# Interface substitutions in a minibinder against a Bdellovibrio MarR-like protein

## The starting design

The starting design is a 65-residue minibinder that lays two helices against a Bdellovibrio protein resembling MarR-family transcriptional regulators. All structures and binding effects described here are computed predictions, not experimental measurements.

Target sequence: MAKLFIQDLPSREEVHTSLTTLPVAAEPDSMAVYSNLLFLKVASEIENSLDSLLSKYNLSSGRFMLLFLLRNAPAGLRPSELANQVGVTQATISGLINSLEKAELVVREGHQSDGRSFVIRLAPKGEQAIQDIFPQWYPRIVNFWNVVSNEEKNSLNGLMEKMIQNKSALTPR

Starting binder sequence: SRQKLRNYRATRREYRRTLREYRALRREFEAAGPPTGEQQAALDQYEGHLAIYILQIDIYAKRLQ

The two are predicted to dock like this:
Amino acid sequence: MAKLFIQDLPSREEVHTSLTTLPVAAEPDSMAVYSNLLFLKVASEIENSLDSLLSKYNLSSGRFMLLFLLRNAPAGLRPSELANQVGVTQATISGLINSLEKAELVVREGHQSDGRSFVIRLAPKGEQAIQDIFPQWYPRIVNFWNVVSNEEKNSLNGLMEKMIQNKSALTPR
Amino acid sequence: SRQKLRNYRATRREYRRTLREYRALRREFEAAGPPTGEQQAALDQYEGHLAIYILQIDIYAKRLQ
Repeated sequence: MAKLFIQDLPSREEVHTSLTTLPVAAEPDSMAVYSNLLFLKVASEIENSLDSLLSKYNLSSGRFMLLFLLRNAPAGLRPSELANQVGVTQATISGLINSLEKAELVVREGHQSDGRSFVIRLAPKGEQAIQDIFPQWYPRIVNFWNVVSNEEKNSLNGLMEKMIQNKSALTPR
Repeated sequence: SRQKLRNYRATRREYRRTLREYRALRREFEAAGPPTGEQQAALDQYEGHLAIYILQIDIYAKRLQ
């Protein structure tokens, strides 16, 4: 999965100045661009915290997400189901599965009713990794979000759901 | 000044890495015909990240001046 690294946030003024020198628009919307950078910076800080924790277990966020999904599906998931749920390509999911299988965190199991298909299941070593990581991850995320009230979280959630409904605007034509 | 240069260099490194990954992935996805919806979404994510890096590089370069 692609990971975005954002160094120091620019000021709103710096964003405006930069946009006026780039071939973007006659009257660039610097507020929208700045808000987008803020949103991405917050997301990257959350992701960076998880990556720092996961590195101690020789894991990436993508591989850890797969383990968590498989834990919630004890019967297993097909590679295509995993790709769809994670929102990644078949090539990416295949690479992640191969890496996890090599580390003995997952297993491939044949489908009994269809001898040509298989599912991926969480292995005991994979369950242990989740049991070790989750209690360290959970307090970090809860403490991070404690700066906003539940009312503010509800408002933010509504705004984010609204933006998700407009996601087709992000697809180039 | 040293922090400004580190920010600029770090952002350029991430841009170059992301561009290499994007190009490799695009070649793979387009080899079998038009990308699927899932494949196109992955390419779009890379393109979005590249755009953000271009903006950051411009800003950090100006801070160095």

Binder helix 2 supplies most of the interface. Its H49, Y53, Q56 and Y60 follow the target's N-terminal loop, while I52 rests on target L4, L37 and L40, and I59 on target P10, E14, V15 and S18. Helix 1 meets the same loop and places F29 against target T89.

Each variant is compared with its parent, the best design up to that point. Residues belong to the binder unless labelled as the target's.

## The target's loops and neighbouring helices

A10M is predicted to be tolerated, with no clear gain. Alanine and methionine at this helix 1 position both only graze target Q7, so the longer side chain appears to add little, and A10 stays.

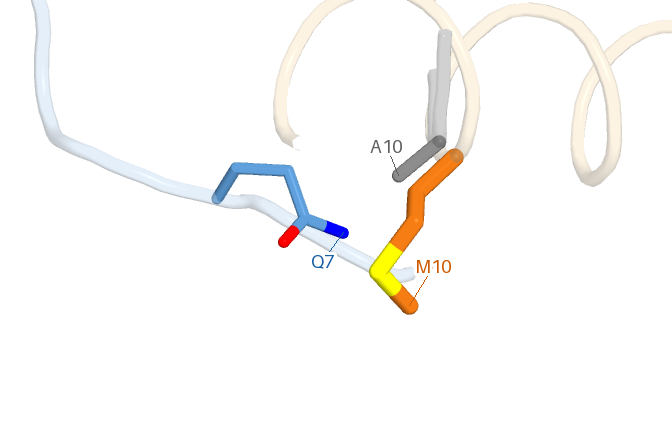
A10M beside target Q7, with the old side chain gray, the new one orange and the target residue blue. In every panel, a dashed line is a polar contact in that particular model; the text goes by what most predictions agree on, which may be fewer bonds.

E14N+E38I comes out ahead in the prediction and becomes the parent. Position 14 in helix 1 still lies against target F5, and position 38 in helix 2 against target N84, while L25 gains contact with target T89. Shedding negative charge may suit these uncharged partners, but neither substitution can be credited separately.

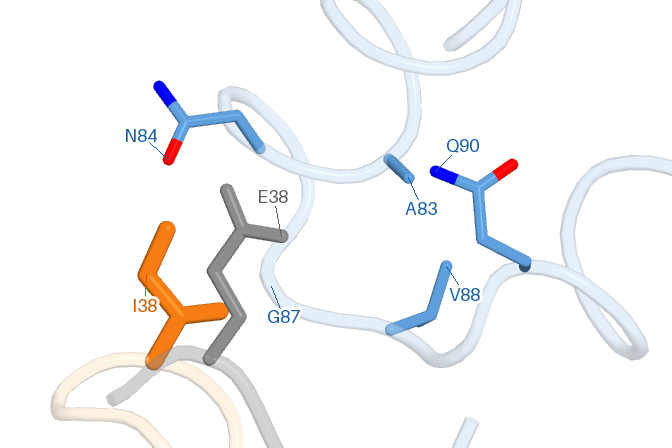
E38I with target A83, N84, G87, V88 and Q90.

E28L+I59F is predicted to be severely damaging and is dropped. In the parent, E28 of helix 1 skims target T89, and I59 fits among target P10, E14, V15 and S18. An aromatic ring may be too bulky for that site, although the variant cannot be placed reliably enough to check.

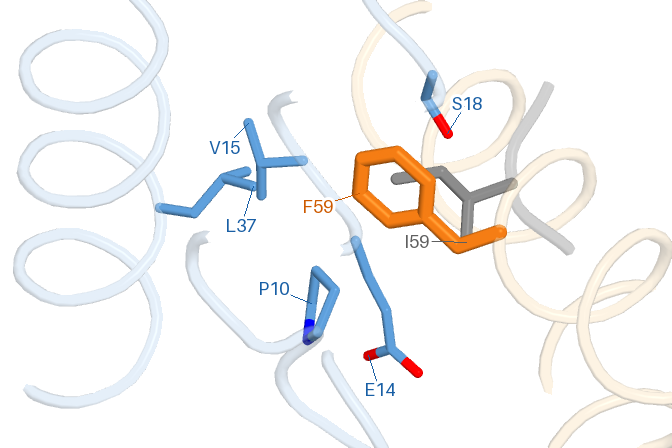
I59F with target P10, E14, V15, S18 and L37.

L55K+I59N is a far poorer predicted binder, again without a dependable bound structure. The parent's L55, in helix 2, lightly contacts a mostly nonpolar surface including target L19, V33 and L37. A charge here and a polar amide in place of I59 would plausibly be costly to shield from water.

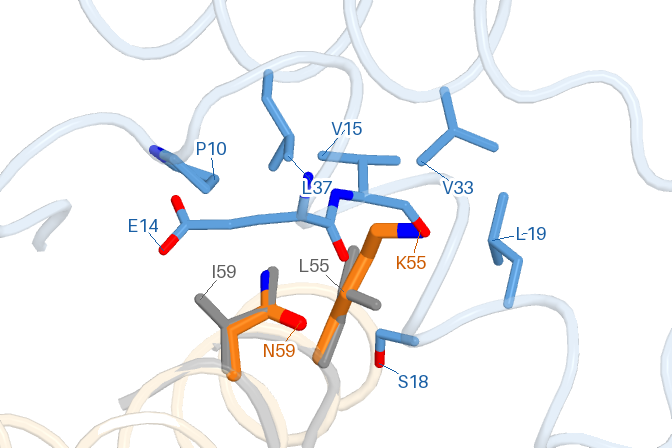
L55K+I59N laid onto the parent's pose, with target residues including P10, V15, L19 and L37.

Q56L is predicted to bind much better and is carried forward. In the parent, glutamine only brushes target F5, I6 and Q7, whereas leucine settles against target I6 and P10. A10 also gains contact with target Q7. The closer hydrophobic match seems to outweigh the loss of N7's hydrogen bond to target D8.

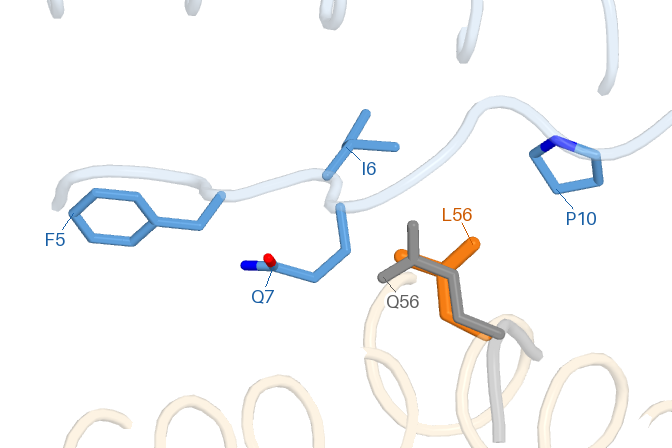
Q56L with target F5, I6, Q7 and P10.

## Along helix 2 and the polar rim

D44F+D58Y+Y60Q falls far behind in the prediction. Position 44 trades a salt bridge with target R173 for contact with target P172. Y58 leans on target S18, which D58 had hydrogen-bonded, and bonds to target T21 instead. Q60 loses tyrosine's contact with target Q7 and its hydrogen bond to the target D8 backbone. The new contacts apparently fail to compensate.

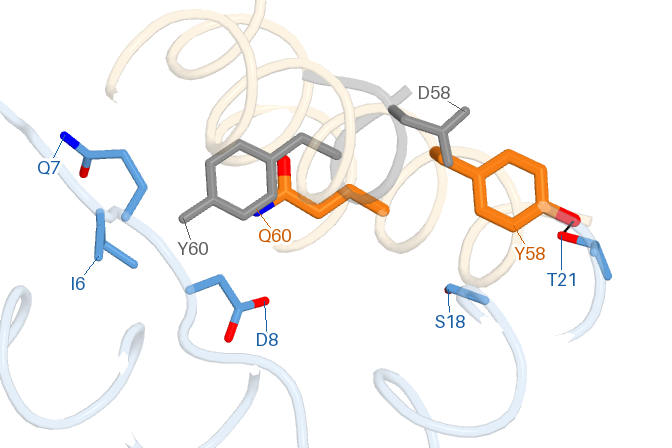
D58Y+Y60Q with target I6, Q7, D8, S18 and T21.

E28D+Q40K+I52R is predicted to bind much worse. Position 28 lets go of target T89 and Q90, and both position 40 and D44 lose their interactions with target R173. R52 lies against target L4, L37 and L40. A long, charged side chain among leucines is a likely liability, though its share of the effect is not isolated.

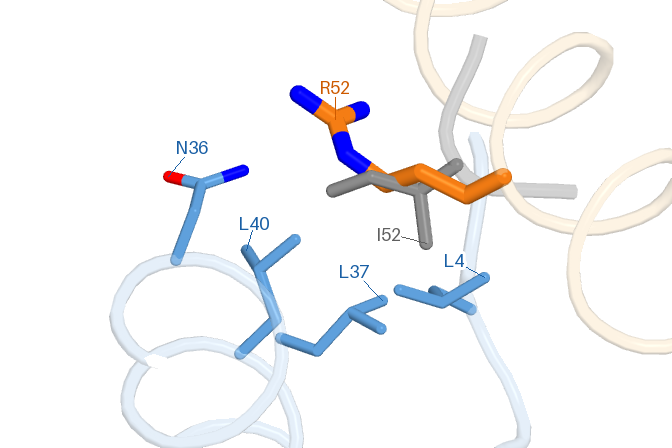
I52R with target L4, N36, L37 and L40.

Q40E+D44H comes out level in the prediction, and the parent is kept. Both Q40's contact and D44's salt bridge with target R173 disappear, leaving H44 just within reach of target T171. These links to the target's C-terminus therefore seem dispensable.

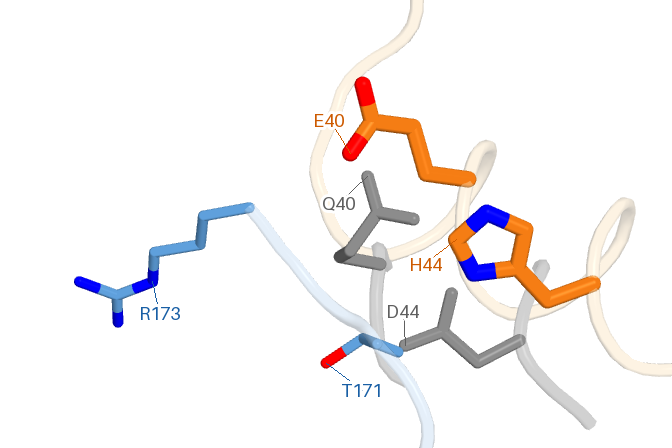
Q40E+D44H with target T171 and R173.

E28K+R63Y is predicted to be highly damaging. The parent's R63 forms salt bridges with target D8 and E14, which neutral tyrosine cannot reproduce, while lysine reverses the charge beside target T89 and Q90. Lost charge pairing is a reasonable explanation, but the variant gives no trustworthy bound arrangement to confirm it.

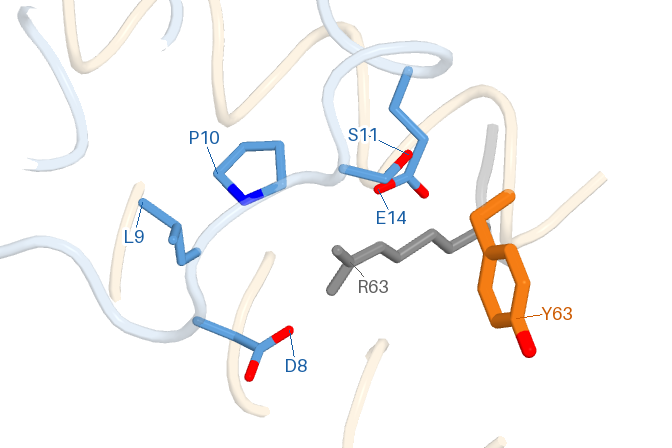
R63Y superimposed on the parent's pose, with target D8, L9, P10, S11 and E14.

Y60Q alone is a poorer predicted binder. Glutamine scarcely reaches target D8, giving up the backbone hydrogen bond, and neither it nor N7 now rests on target Q7. The tyrosine ring probably helps hold this stretch of loop. The larger drop with D44F+D58Y+Y60Q suggests that the accompanying substitutions add a cost there.

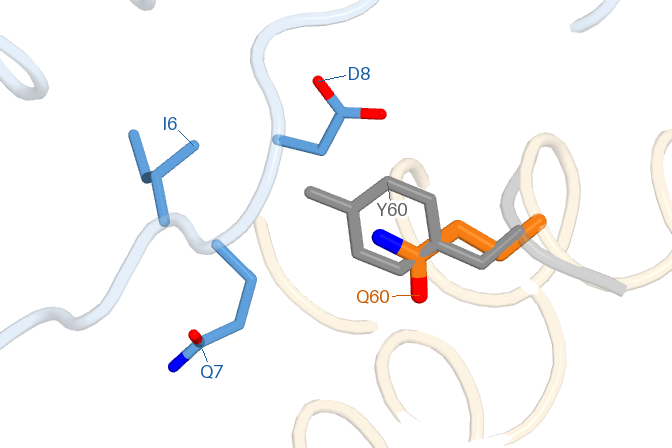
Y60Q with target I6, Q7 and D8.

E28S is predicted to be tolerated, without displacing the parent. Serine loses glutamate's contact with target T89 and its hydrogen bond to the target Q90 backbone, and D44's salt bridge to target R173 also goes. None of these interactions appears essential.

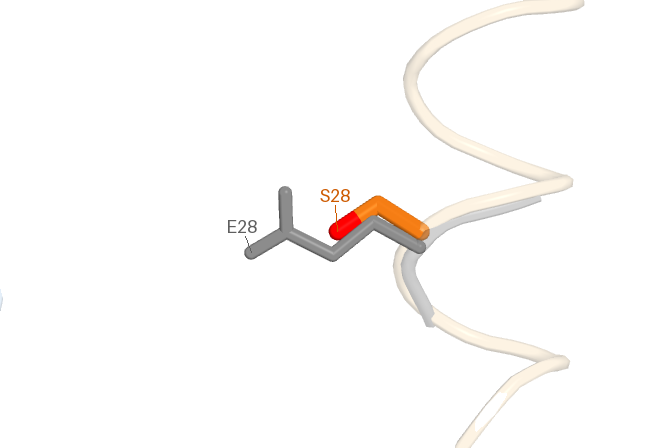
E28S, with the parent binder laid onto the variant's pose.

## The surfaces around target L4 and T89

L25A+I52T+K62R is predicted to be advantageous and becomes the parent. R62 lies against target T17 and hydrogen-bonds to target T21, where lysine made only glancing contact. T52 keeps target L4 but loses target L37, A25 in helix 1 gives up target V88, and D44's salt bridge is lost. Arginine's gains may offset these losses, but the substitutions are not tested separately.

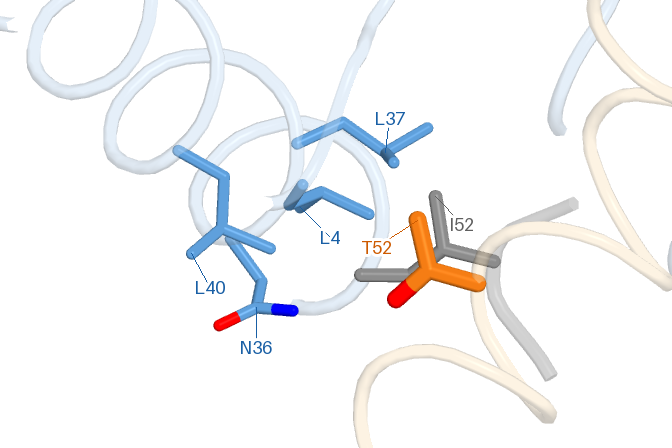
I52T with target L4, N36, L37 and L40.

A24L+Y53I comes out behind in the prediction. Position 24 in helix 1 remains marginal to target T89. I53 still meets target L4 but lacks the hydroxyl for tyrosine's hydrogen bond to the target F5 backbone, and A10 loses target Q7. These losses may explain the result, despite new hydrogen bonds from N14 to the backbone of target K3 and F5.

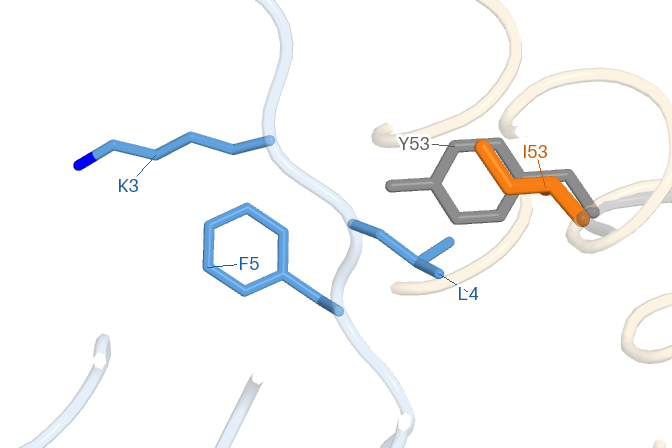
Y53I with target K3, L4 and F5.

F29Y+Q45K+E47F is predicted to bind worse. F29 covers target G87, V88 and T89, whereas Y29 retains only the last, and I38 loses target Q85. In helix 2, position 45 still grazes target A2 and position 47 has no consistent partner. The added hydroxyl may fit the loop poorly, though the charge changes could also contribute.

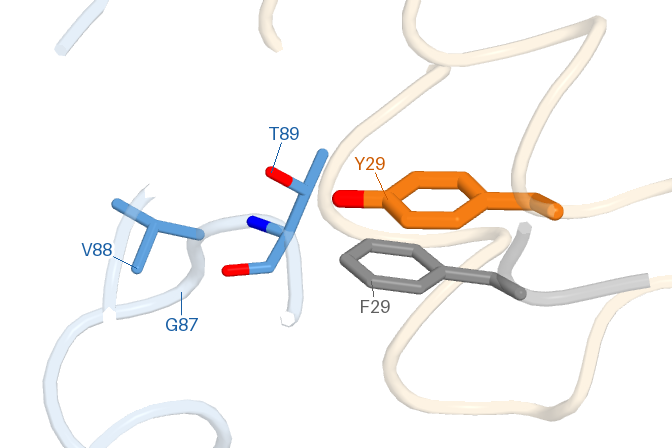
F29Y with target G87, V88 and T89.

F29W is predicted to bind about as well as the parent, which is retained. Tryptophan keeps contact with target G87 and V88 while losing target T89, suggesting that this loop accepts a larger aromatic face without rewarding it.

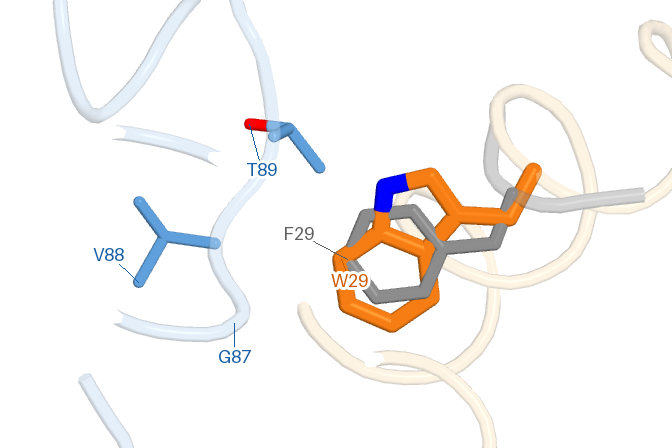
F29W with target G87, V88 and T89.

E28L+F29L is a poorer predicted binder. L28 loses target T89 and Q90, and L29 only skims target T89. I38 shifts from target Q85 to target G87, which A42 no longer contacts. Because E28S sheds similar contacts at position 28 without penalty, removal of the ring at 29 is the likelier cause.

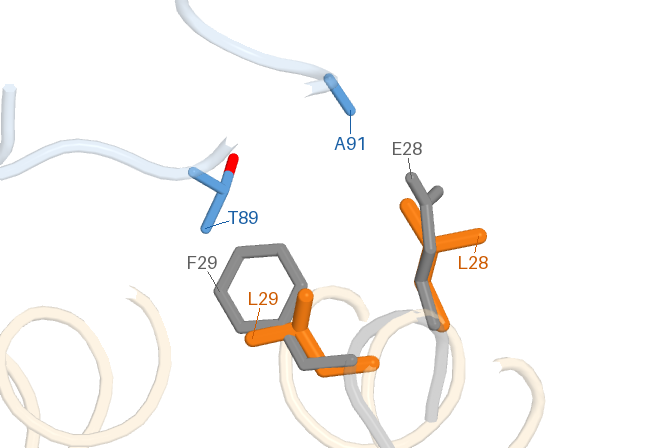
E28L+F29L with target T89 and A91, the parent binder laid onto the variant's pose.

## The complete interface

The best design carries E14N+L25A+E38I+I52T+Q56L+K62R and is predicted to bind far better than the starting design.

Final binder sequence: SRQKLRNYRATRRNYRRTLREYRAARREFEAAGPPTGIQQAALDQYEGHLATYILLIDIYARRLQ

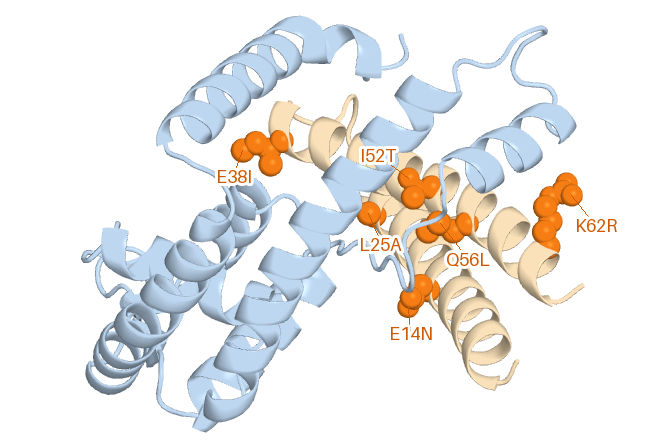
The final complex, with the target pale blue, the binder pale orange and side chains that differ from the start as orange spheres.

The predictions favor a hydrophobic centre on helix 2, flanked by hydrogen bonds and charge pairing. The clearest evidence supports leucine at 56, against target I6 and P10, and tyrosine at 60, against target Q7 and the target D8 backbone. Combined substitutions further suggest keeping isoleucine at 59, tyrosine at 53 for the target F5 backbone, and arginine at 63 opposite target D8 and E14. On helix 1, phenylalanine or tryptophan at 29 suits the loop around target V88. N14 with I38, and A25 with T52 and R62, are favored as groups.

Positions 10, 28, 40 and 44 accept at least some replacements with little predicted effect. The predictions disfavor glutamine at 56 or 60 and, less certainly because other substitutions accompany them, long charged side chains at 52 or 55, a bulky or polar residue at 59, isoleucine at 53, loss of the charge at 63, and leucine or tyrosine at 29.